# Reshaping a nanobody against the DRBM domain of ribonuclease 3

The target was the DRBM domain of ribonuclease 3 from Carboxydothermus hydrogenoformans.

Target sequence: DEKTTLQELLQKEKNNVLRYEILLEEGPPHQKIFTAGVIINDKLIATGRGKSKKEAEQEAAKKALELLKN

Starting nanobody, numbered sequentially along the chain: EVQLVESGGGLVQAGGSLRLSCAASGFTVSTYIMYWYRQAPGKEREWVAAITSDGRAYYADSVKGRFTISRDNSKNTVYLQMNSLKPEDTAVYYCNVGIFPGGGDLVDYWGQGTQVTVSS

Modelled complex:
């Protein structure tokens, strides 16, 4: 679970405050696409899209994990 | 080392246009969310626009419909096209990125800024 992995990794550093926010909902009700953001220390770091809020948040977390590896 | 260099500011009359550039080095602009912020005298720095790694753009309400953020990956450069400028857009404009250098805490990198002055 990318959200859980990101939370655990950021807690090791103790200086990071992690939250998620739904930035955008697009499309008709039966085909909604959500865009979620990973916000670390009040800065938007990564975004993800999905057919549910949970999927979008997990995709955003996956992208944030990729940035942390660099 | 990470560097951001803004350019394109100047004096313009209300209703006019300017295009700002942010040349980046030390990282690839298409990998990160890139931002424009601005700061008017005596005010806190405020967010203006962002462009995500997949190219989607987001704007503060005060500039929606007038400003367009874009980037040119081949030049590692981000742009802010500012149209229909108003005196309240007068500010120093900053390019910004947040990066995890060495896997530590998030570090914000800022350029030196470029002055935009809109006269009535």
């Amino acid at each position: 679970d990318e959200k859980t992995t990101l939370q655990e990794l950021l807690q090791k550093e103790k200086n990071n405050v992690l939250r998620y926010e739904i930035l955008l909902e697009e499309g008709p009700p039966h085909q909604k696409i959500f865009t979620a953001g990973v916000i670390i220390n009040d800065k938007l770091i990564a975004t993800g899209r999905g057919k549910s809020k949970k999927e979008a948040e997990q995709e955003a977390a996956k992208k944030a994990l990729e940035l942390l590896k660099n | 080392e990470v560097q951001l260099v803004e350019s394109g500011g100047g004096l313009v009359q209300a209703g006019g246009s300017l295009r700002l550039s942010c040349a980046a080095s030390g990282f690839t602009v298409s990998t990160y969310i890139m931002y424009w912020y601005r700061q008017a005298p005596g005010k806190e720095r405020e967010w203006v626009a962002a462009i995500t790694s997949d190219g989607r753009a987001y704007y503060a309400d005060s500039v929606k419909g007038r400003f367009t953020i874009s980037r040119d990956n081949s030049k590692n450069t981000v742009y802010l096209q500012m149209n229909s400028l108003k005196p309240e857009d007068t500010a120093v404009y900053y390019c910004n990125v947040g990066i995890f250098p060495g896997g530590g805490d998030l570090v914000d990198y800022w350029g030196q800024g470029t002055q935009v002055t809109v006269s009535s």

All structures and effects on binding here are computed, reflecting how a prediction model judged the interface rather than any measurement.

## CDR1 and the CDR3 loop

Step 1 was Y32→I + F100→Y, and it scored below the starting design. Neither nanobody could be placed reliably on the target, so contacts could not show whether removing a CDR1 ring or adding a CDR3 hydroxyl was responsible.

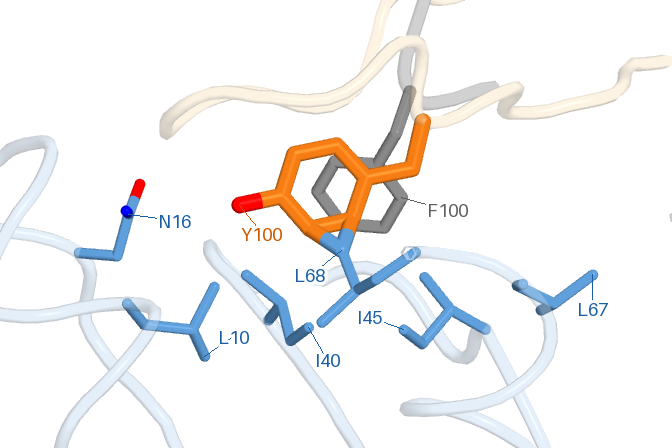
F100→Y near target I40, L67 and L68, with the old side chain gray, the new one orange and target residues blue. Throughout, dashed lines are the polar contacts of just the one model drawn; the text counts only contacts that most of the models share.

Step 2 made the CDR1 swap T31→I, with a negative predicted effect. A small polar side chain became a larger hydrophobic one, but there was still no dependable binding mode to interpret. The starting design remained the current lead.

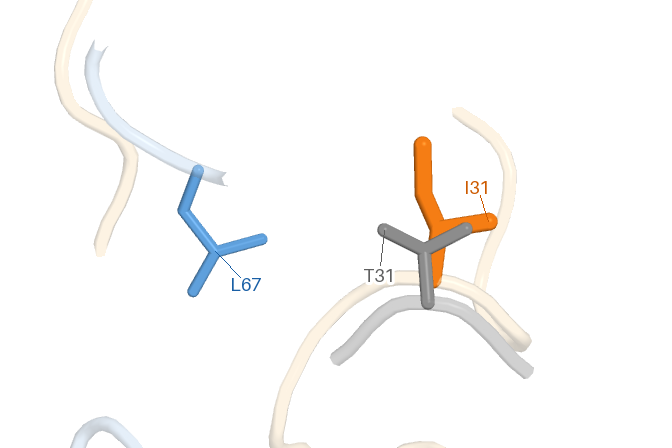
T31→I beside target L67.

With I33→V + G104→T in step 3, the modelled interface improved, and a defined binding mode emerged. V33 in CDR1 rested against L44 and I45 on a target strand. T104 in CDR3 met the target's helical residues L9 and L68 and formed a backbone hydrogen bond to target N16.

The shorter valine may have fitted the strand better, while threonine supplied packing surface that glycine lacks. Their shares of the gain were not separated here, and both entered the current lead.

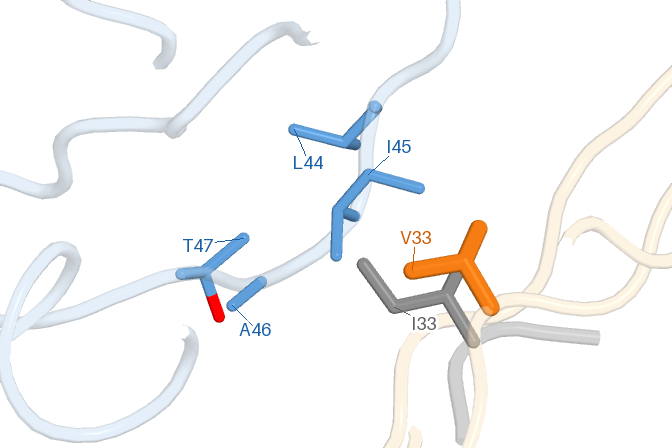
I33→V against target L44, I45, A46 and T47.

## Charged contacts in CDR2 and CDR3

Step 4, D54→Q + R56→Q, was predicted to destabilize the complex severely. In CDR2, D54 had only grazed target T47, whereas R56 had leaned on target L24 and formed a salt bridge with E26, despite the like charge of target R49 nearby. The variant had no reliable placement. Losing the salt bridge is a plausible cause, although both charges were removed together.

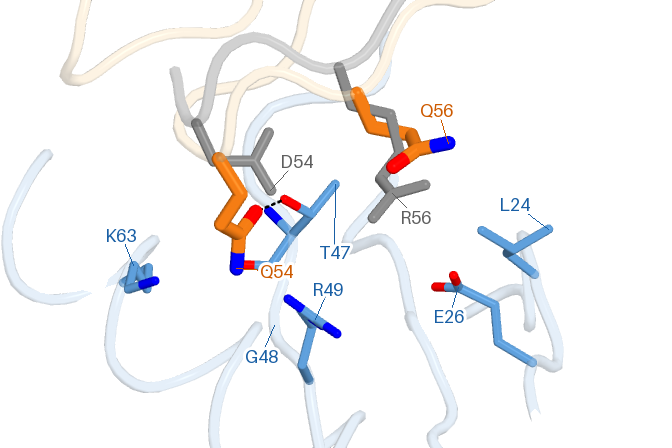
D54→Q and R56→Q near target L24, E26, T47 and R49.

F100→W + D108→Y, step 5, scored far below the current lead. F100 had nestled against target I40 and L68, and D108 had formed a salt bridge with target K43. Afterwards the binding mode was uncertain. Tryptophan may have been too bulky for the hydrophobic patch, and tyrosine offered no charge to pair with the lysine.

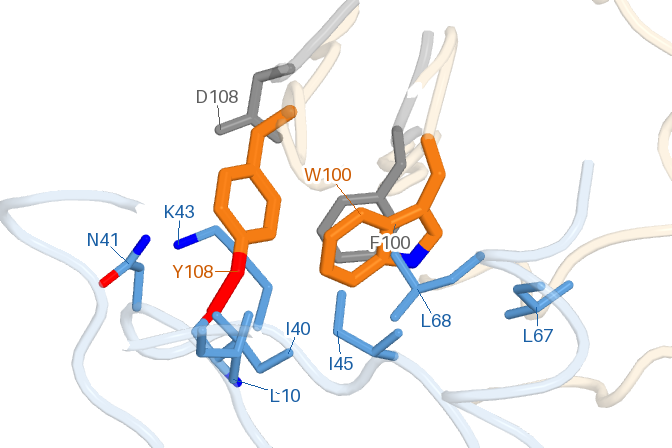
F100→W and D108→Y near target I40, K43 and L68.

## CDR1 and CDR2 along the target's helix and strand

Step 6 tried T31→I on the current lead, and predicted affinity was higher. Threonine had hardly reached target L67, while isoleucine packed against this helical leucine, a reasonable hydrophobic match. The swap was kept, although binder Y58 lost its packing with target L23.

The same swap had been unfavorable in step 2. It probably paid off only once the rest of the nanobody held position 31 beside a suitable partner.

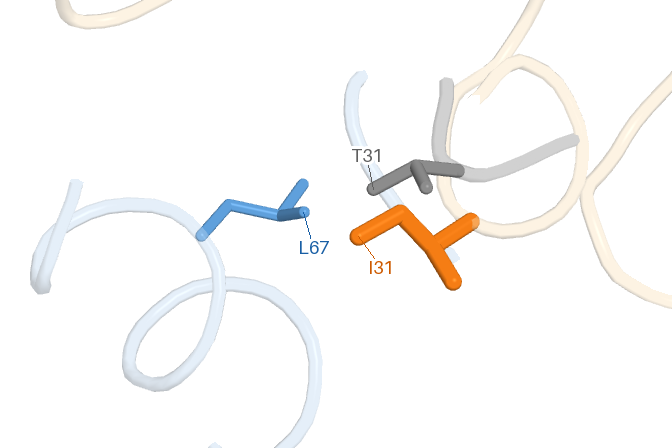
T31→I and target L67.

In step 7, T52→E, the modelled interface deteriorated sharply. T52 had lain against target T47. Glutamate kept that contact, hydrogen-bonded to T47 and made a salt bridge with target K63, while binder Y35 and Y58 gained packing with target L44 and L23, respectively.

However, binder I31 came off target L67, and binder F100 came off target I40. The new polar contacts may have shifted the nanobody at the expense of more valuable hydrophobic ones.

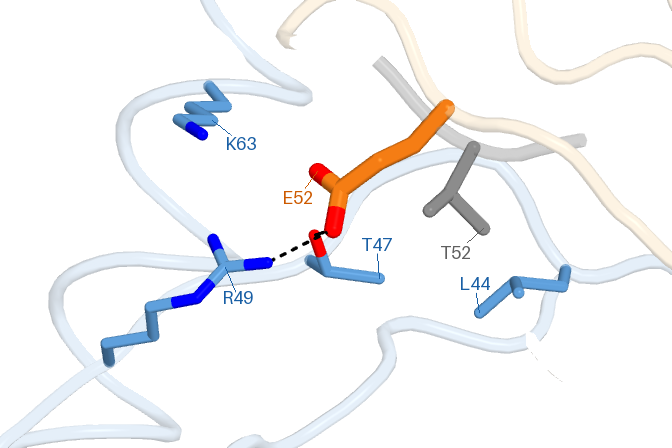
T52→E near target T47, R49 and K63.

Step 8 was V33→L, and its predicted effect was strongly negative. Valine's fit against target L44 and I45 gave way to an unresolved binding mode. Leucine is also hydrophobic, but it is longer and branches farther from the backbone, suggesting that room beside the strand was limited.

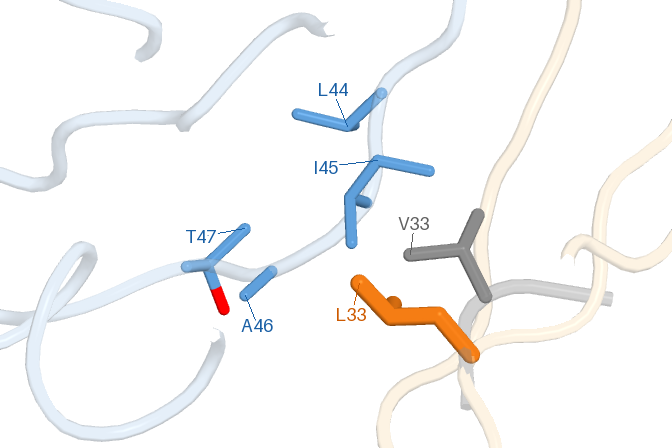
V33→L beside target L44, I45, A46 and T47.

T52→V + G102→S in step 9 gave much lower predicted affinity. Valine touched target T47 just as threonine had, and binder position 102 made no consistent target contact before or after. The contacts did not explain the drop, though the lost threonine hydroxyl or reduced CDR3 flexibility could have mattered.

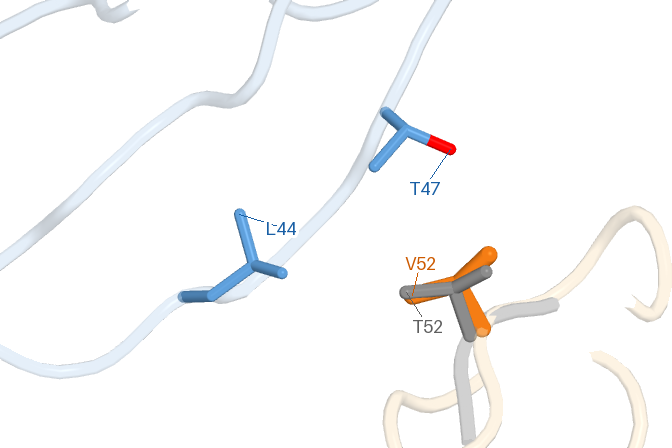
T52→V near target L44 and T47.

## CDR3 around target I40, K43 and I45

Step 10 combined V33→I + L106→I and scored far below the current lead. V33 had contacted target L44 and I45, and L106 had covered target I40 and I45. The variant could not be positioned with confidence. Both swaps preserved hydrophobicity, so altered shape around target I45 is a likely explanation.

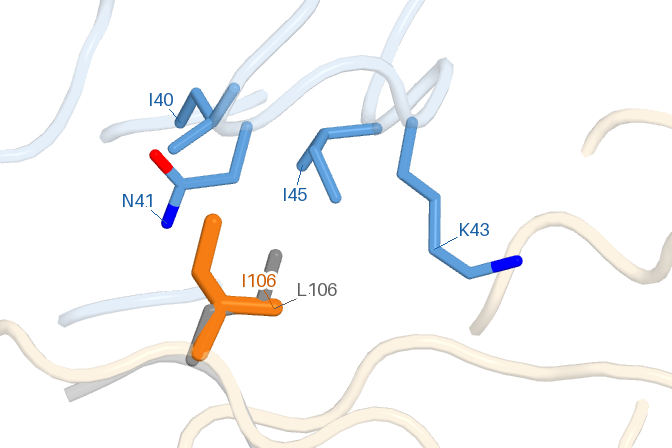
L106→I near target I40, K43 and I45.

For I31→E + N96→Q, step 11, the predicted effect was heavily negative. I31 had packed with target L67 and N96 had hydrogen-bonded to target K43, but no clear binding mode remained. A carboxylate is a poor partner for leucine, and glutamine's extra methylene may have carried the amide out of position.

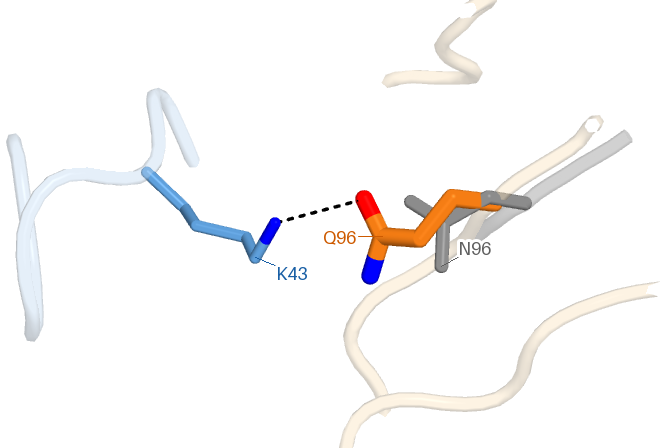
N96→Q beside target K43.

Step 12, N96→E + L106→F, was predicted to destabilize the complex greatly. Glutamate might in principle have replaced the hydrogen bond to target K43 with a salt bridge, but the placement was too uncertain to show one. Its extra length, or a rigid ring where leucine had fitted against target I40 and I45, could have been responsible.

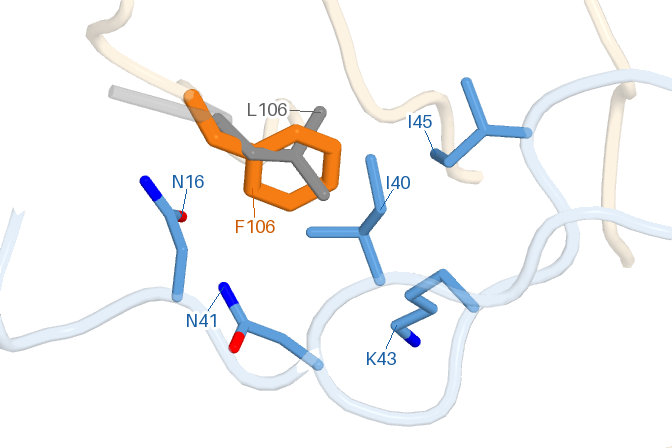
L106→F near target I40, N41, K43 and I45.

With Y58→L + L106→M in step 13, predicted affinity fell steeply and the nanobody had no settled position. Y58 in CDR2 had only brushed target L23, while L106 had sat against target I40 and I45. That makes the flexible, unbranched methionine the more obvious suspect, without clearing the other swap.

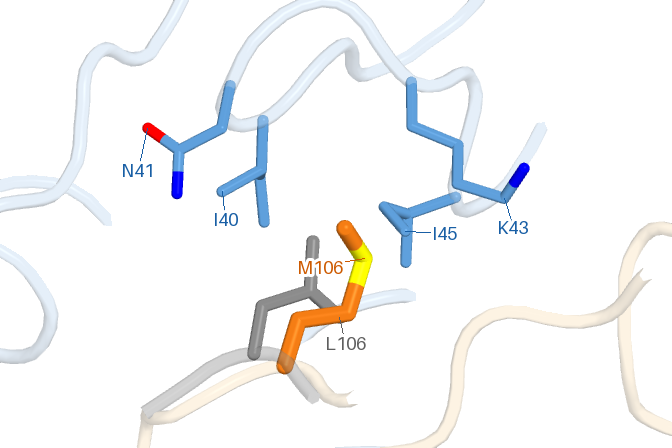
L106→M near target I40, K43 and I45.

Step 14 introduced G98→I + L106→V, and the modelled interface deteriorated badly, leaving no trustworthy arrangement. G98 had been just within reach of target K43, where a bulky side chain may not have fitted. Valine may also have been too short to replace leucine against target I40 and I45. The design from step 6 remained the current lead.

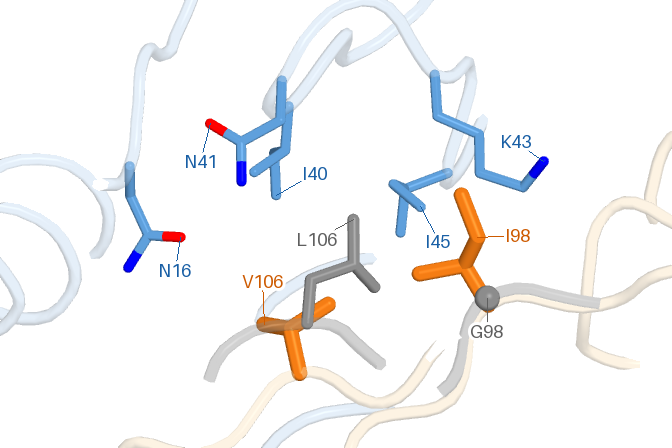
G98→I and L106→V, laid onto the earlier design's pose, near target I40, K43 and I45.

## The strand at target L44 and the region around E13

Y35→F + D105→N, step 15, was predicted to stabilize the complex. Y35 in CDR1 had lain against target K43 and hydrogen-bonded to the backbone of target L44. Phenylalanine gave up that bond and packed against both residues.

In CDR3, D105 had held a negative charge near target E13, whereas neutral N105 merely skimmed it, presumably easing repulsion. Binder T104 also gained contact with target L10. Either swap could have driven the gain, and both joined the current lead.

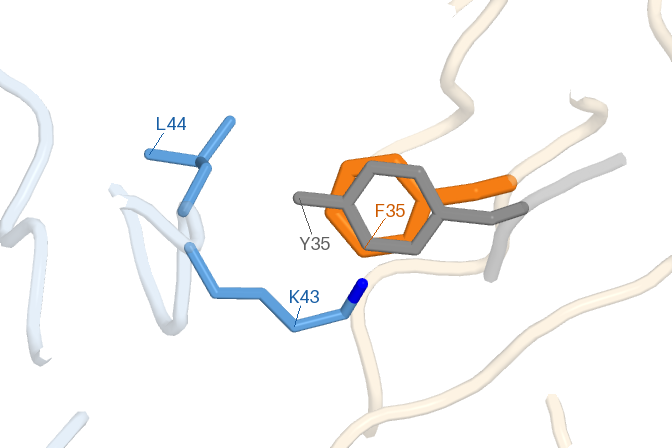
Y35→F against target K43 and L44.

Step 16, N96→Q + N105→H, scored far below this new lead. Q96 retained only a glancing contact with target K43, losing the hydrogen bond, while H105 stayed as marginal to target E13 as asparagine had been. The contacts pointed toward position 96, consistent with steps 11 and 12, though that position was never changed alone.

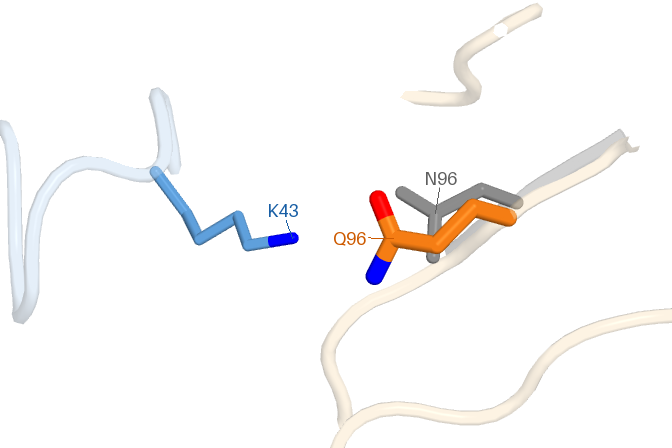
N96→Q and target K43.

In step 17, F35→L + F100→Y had a large negative predicted effect, and the binding mode became uncertain. Leucine removed the flat ring that had covered target K43 and L44. Tyrosine added a hydroxyl where F100 had met target I40 and L68, and burying a polar group among such side chains is usually costly. Either could explain the result.

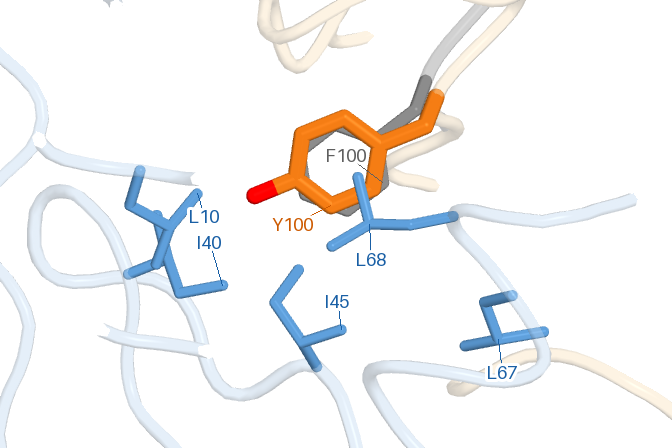
F100→Y, laid onto the earlier design's pose, near target L10, I40 and L68.

Step 18 made V33→I alone, and predicted affinity was lower. Isoleucine kept the contacts with target L44 and I45 and reached A46 as well, so touching more of the target brought no benefit. Together with the leucine result, this suggested that side chains larger than valine crowded the strand.

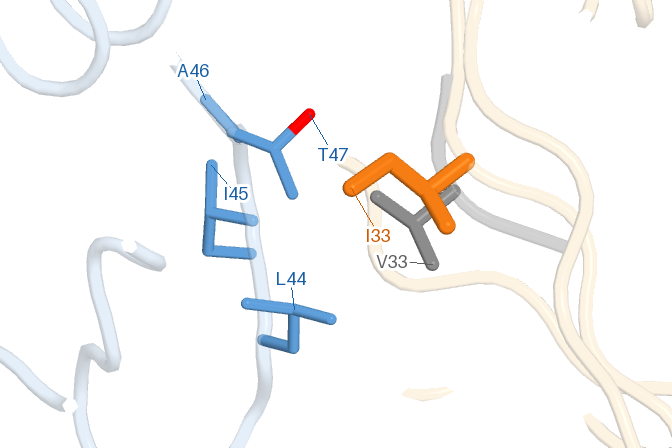
V33→I against target L44, I45 and A46.

Step 19 was T104→I + D108→E, and the modelled interface improved. I104 lost threonine's hydrogen bond to target E13 and its contact with target L68. It still packed against target L9, L10 and E13, added K12, and kept the backbone hydrogen bond to N16. A larger hydrophobic side chain plausibly suited these leucines and the carbon stretches of the charged residues.

E108 preserved the packing and salt bridge with target K43. Elsewhere, framework Y37 gained a hydrogen bond to that lysine, and binder L106 lost contact with target I40. Both swaps were kept, with their individual contributions unresolved.

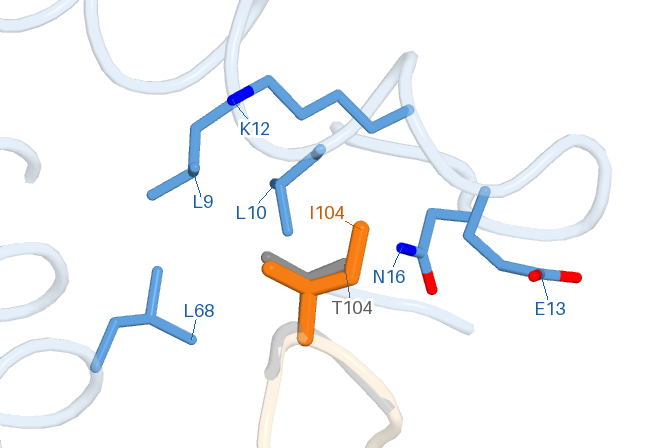
T104→I among target L9, L10, K12, E13, N16 and L68.

## The whole interface

The best design came from step 19 and carried T31→I + I33→V + Y35→F + G104→I + D105→N + D108→E. It scored far above the starting nanobody and had a confidently predicted interface.

Final sequence: EVQLVESGGGLVQAGGSLRLSCAASGFTVSIYVMFWYRQAPGKEREWVAAITSDGRAYYADSVKGRFTISRDNSKNTVYLQMNSLKPEDTAVYYCNVGIFPGGINLVEYWGQGTQVTVSS

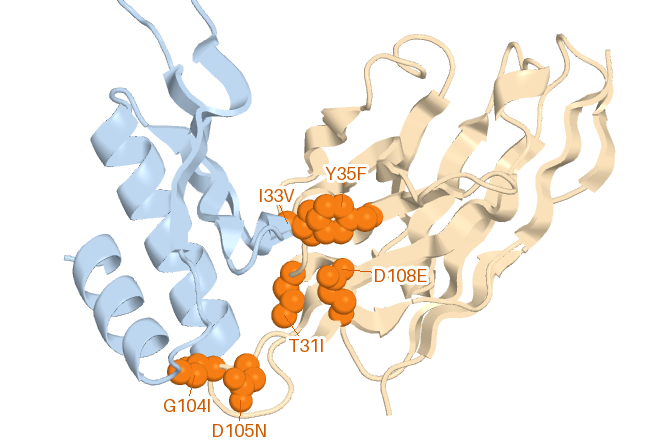
The final complex, with the target pale blue, the nanobody pale orange and side chains that differ from the start as orange spheres.

The predictions favor closely fitted hydrophobic side chains on this target. Along its strand at K43, L44 and I45, that means a small valine at binder position 33, phenylalanine at 35 and leucine at 106. On its helices, it means binder I31 and Y32 against L67, an unsubstituted F100 ring against L68 and nearby I40, and I104 against L9, L10 and K12.

They also favor polar partners for target K43, supplied by binder N96, Y37 and an acidic residue at 108, along with neutral N105 near target E13 and a compact T52 against target T47.

The changes they disfavor include enlarging binder position 33 and placing glutamate at 52, even though it gains a salt bridge. On the less direct evidence of paired swaps, they also argue against replacing L106, lengthening N96, enlarging F100 or neutralizing D54 and R56 together.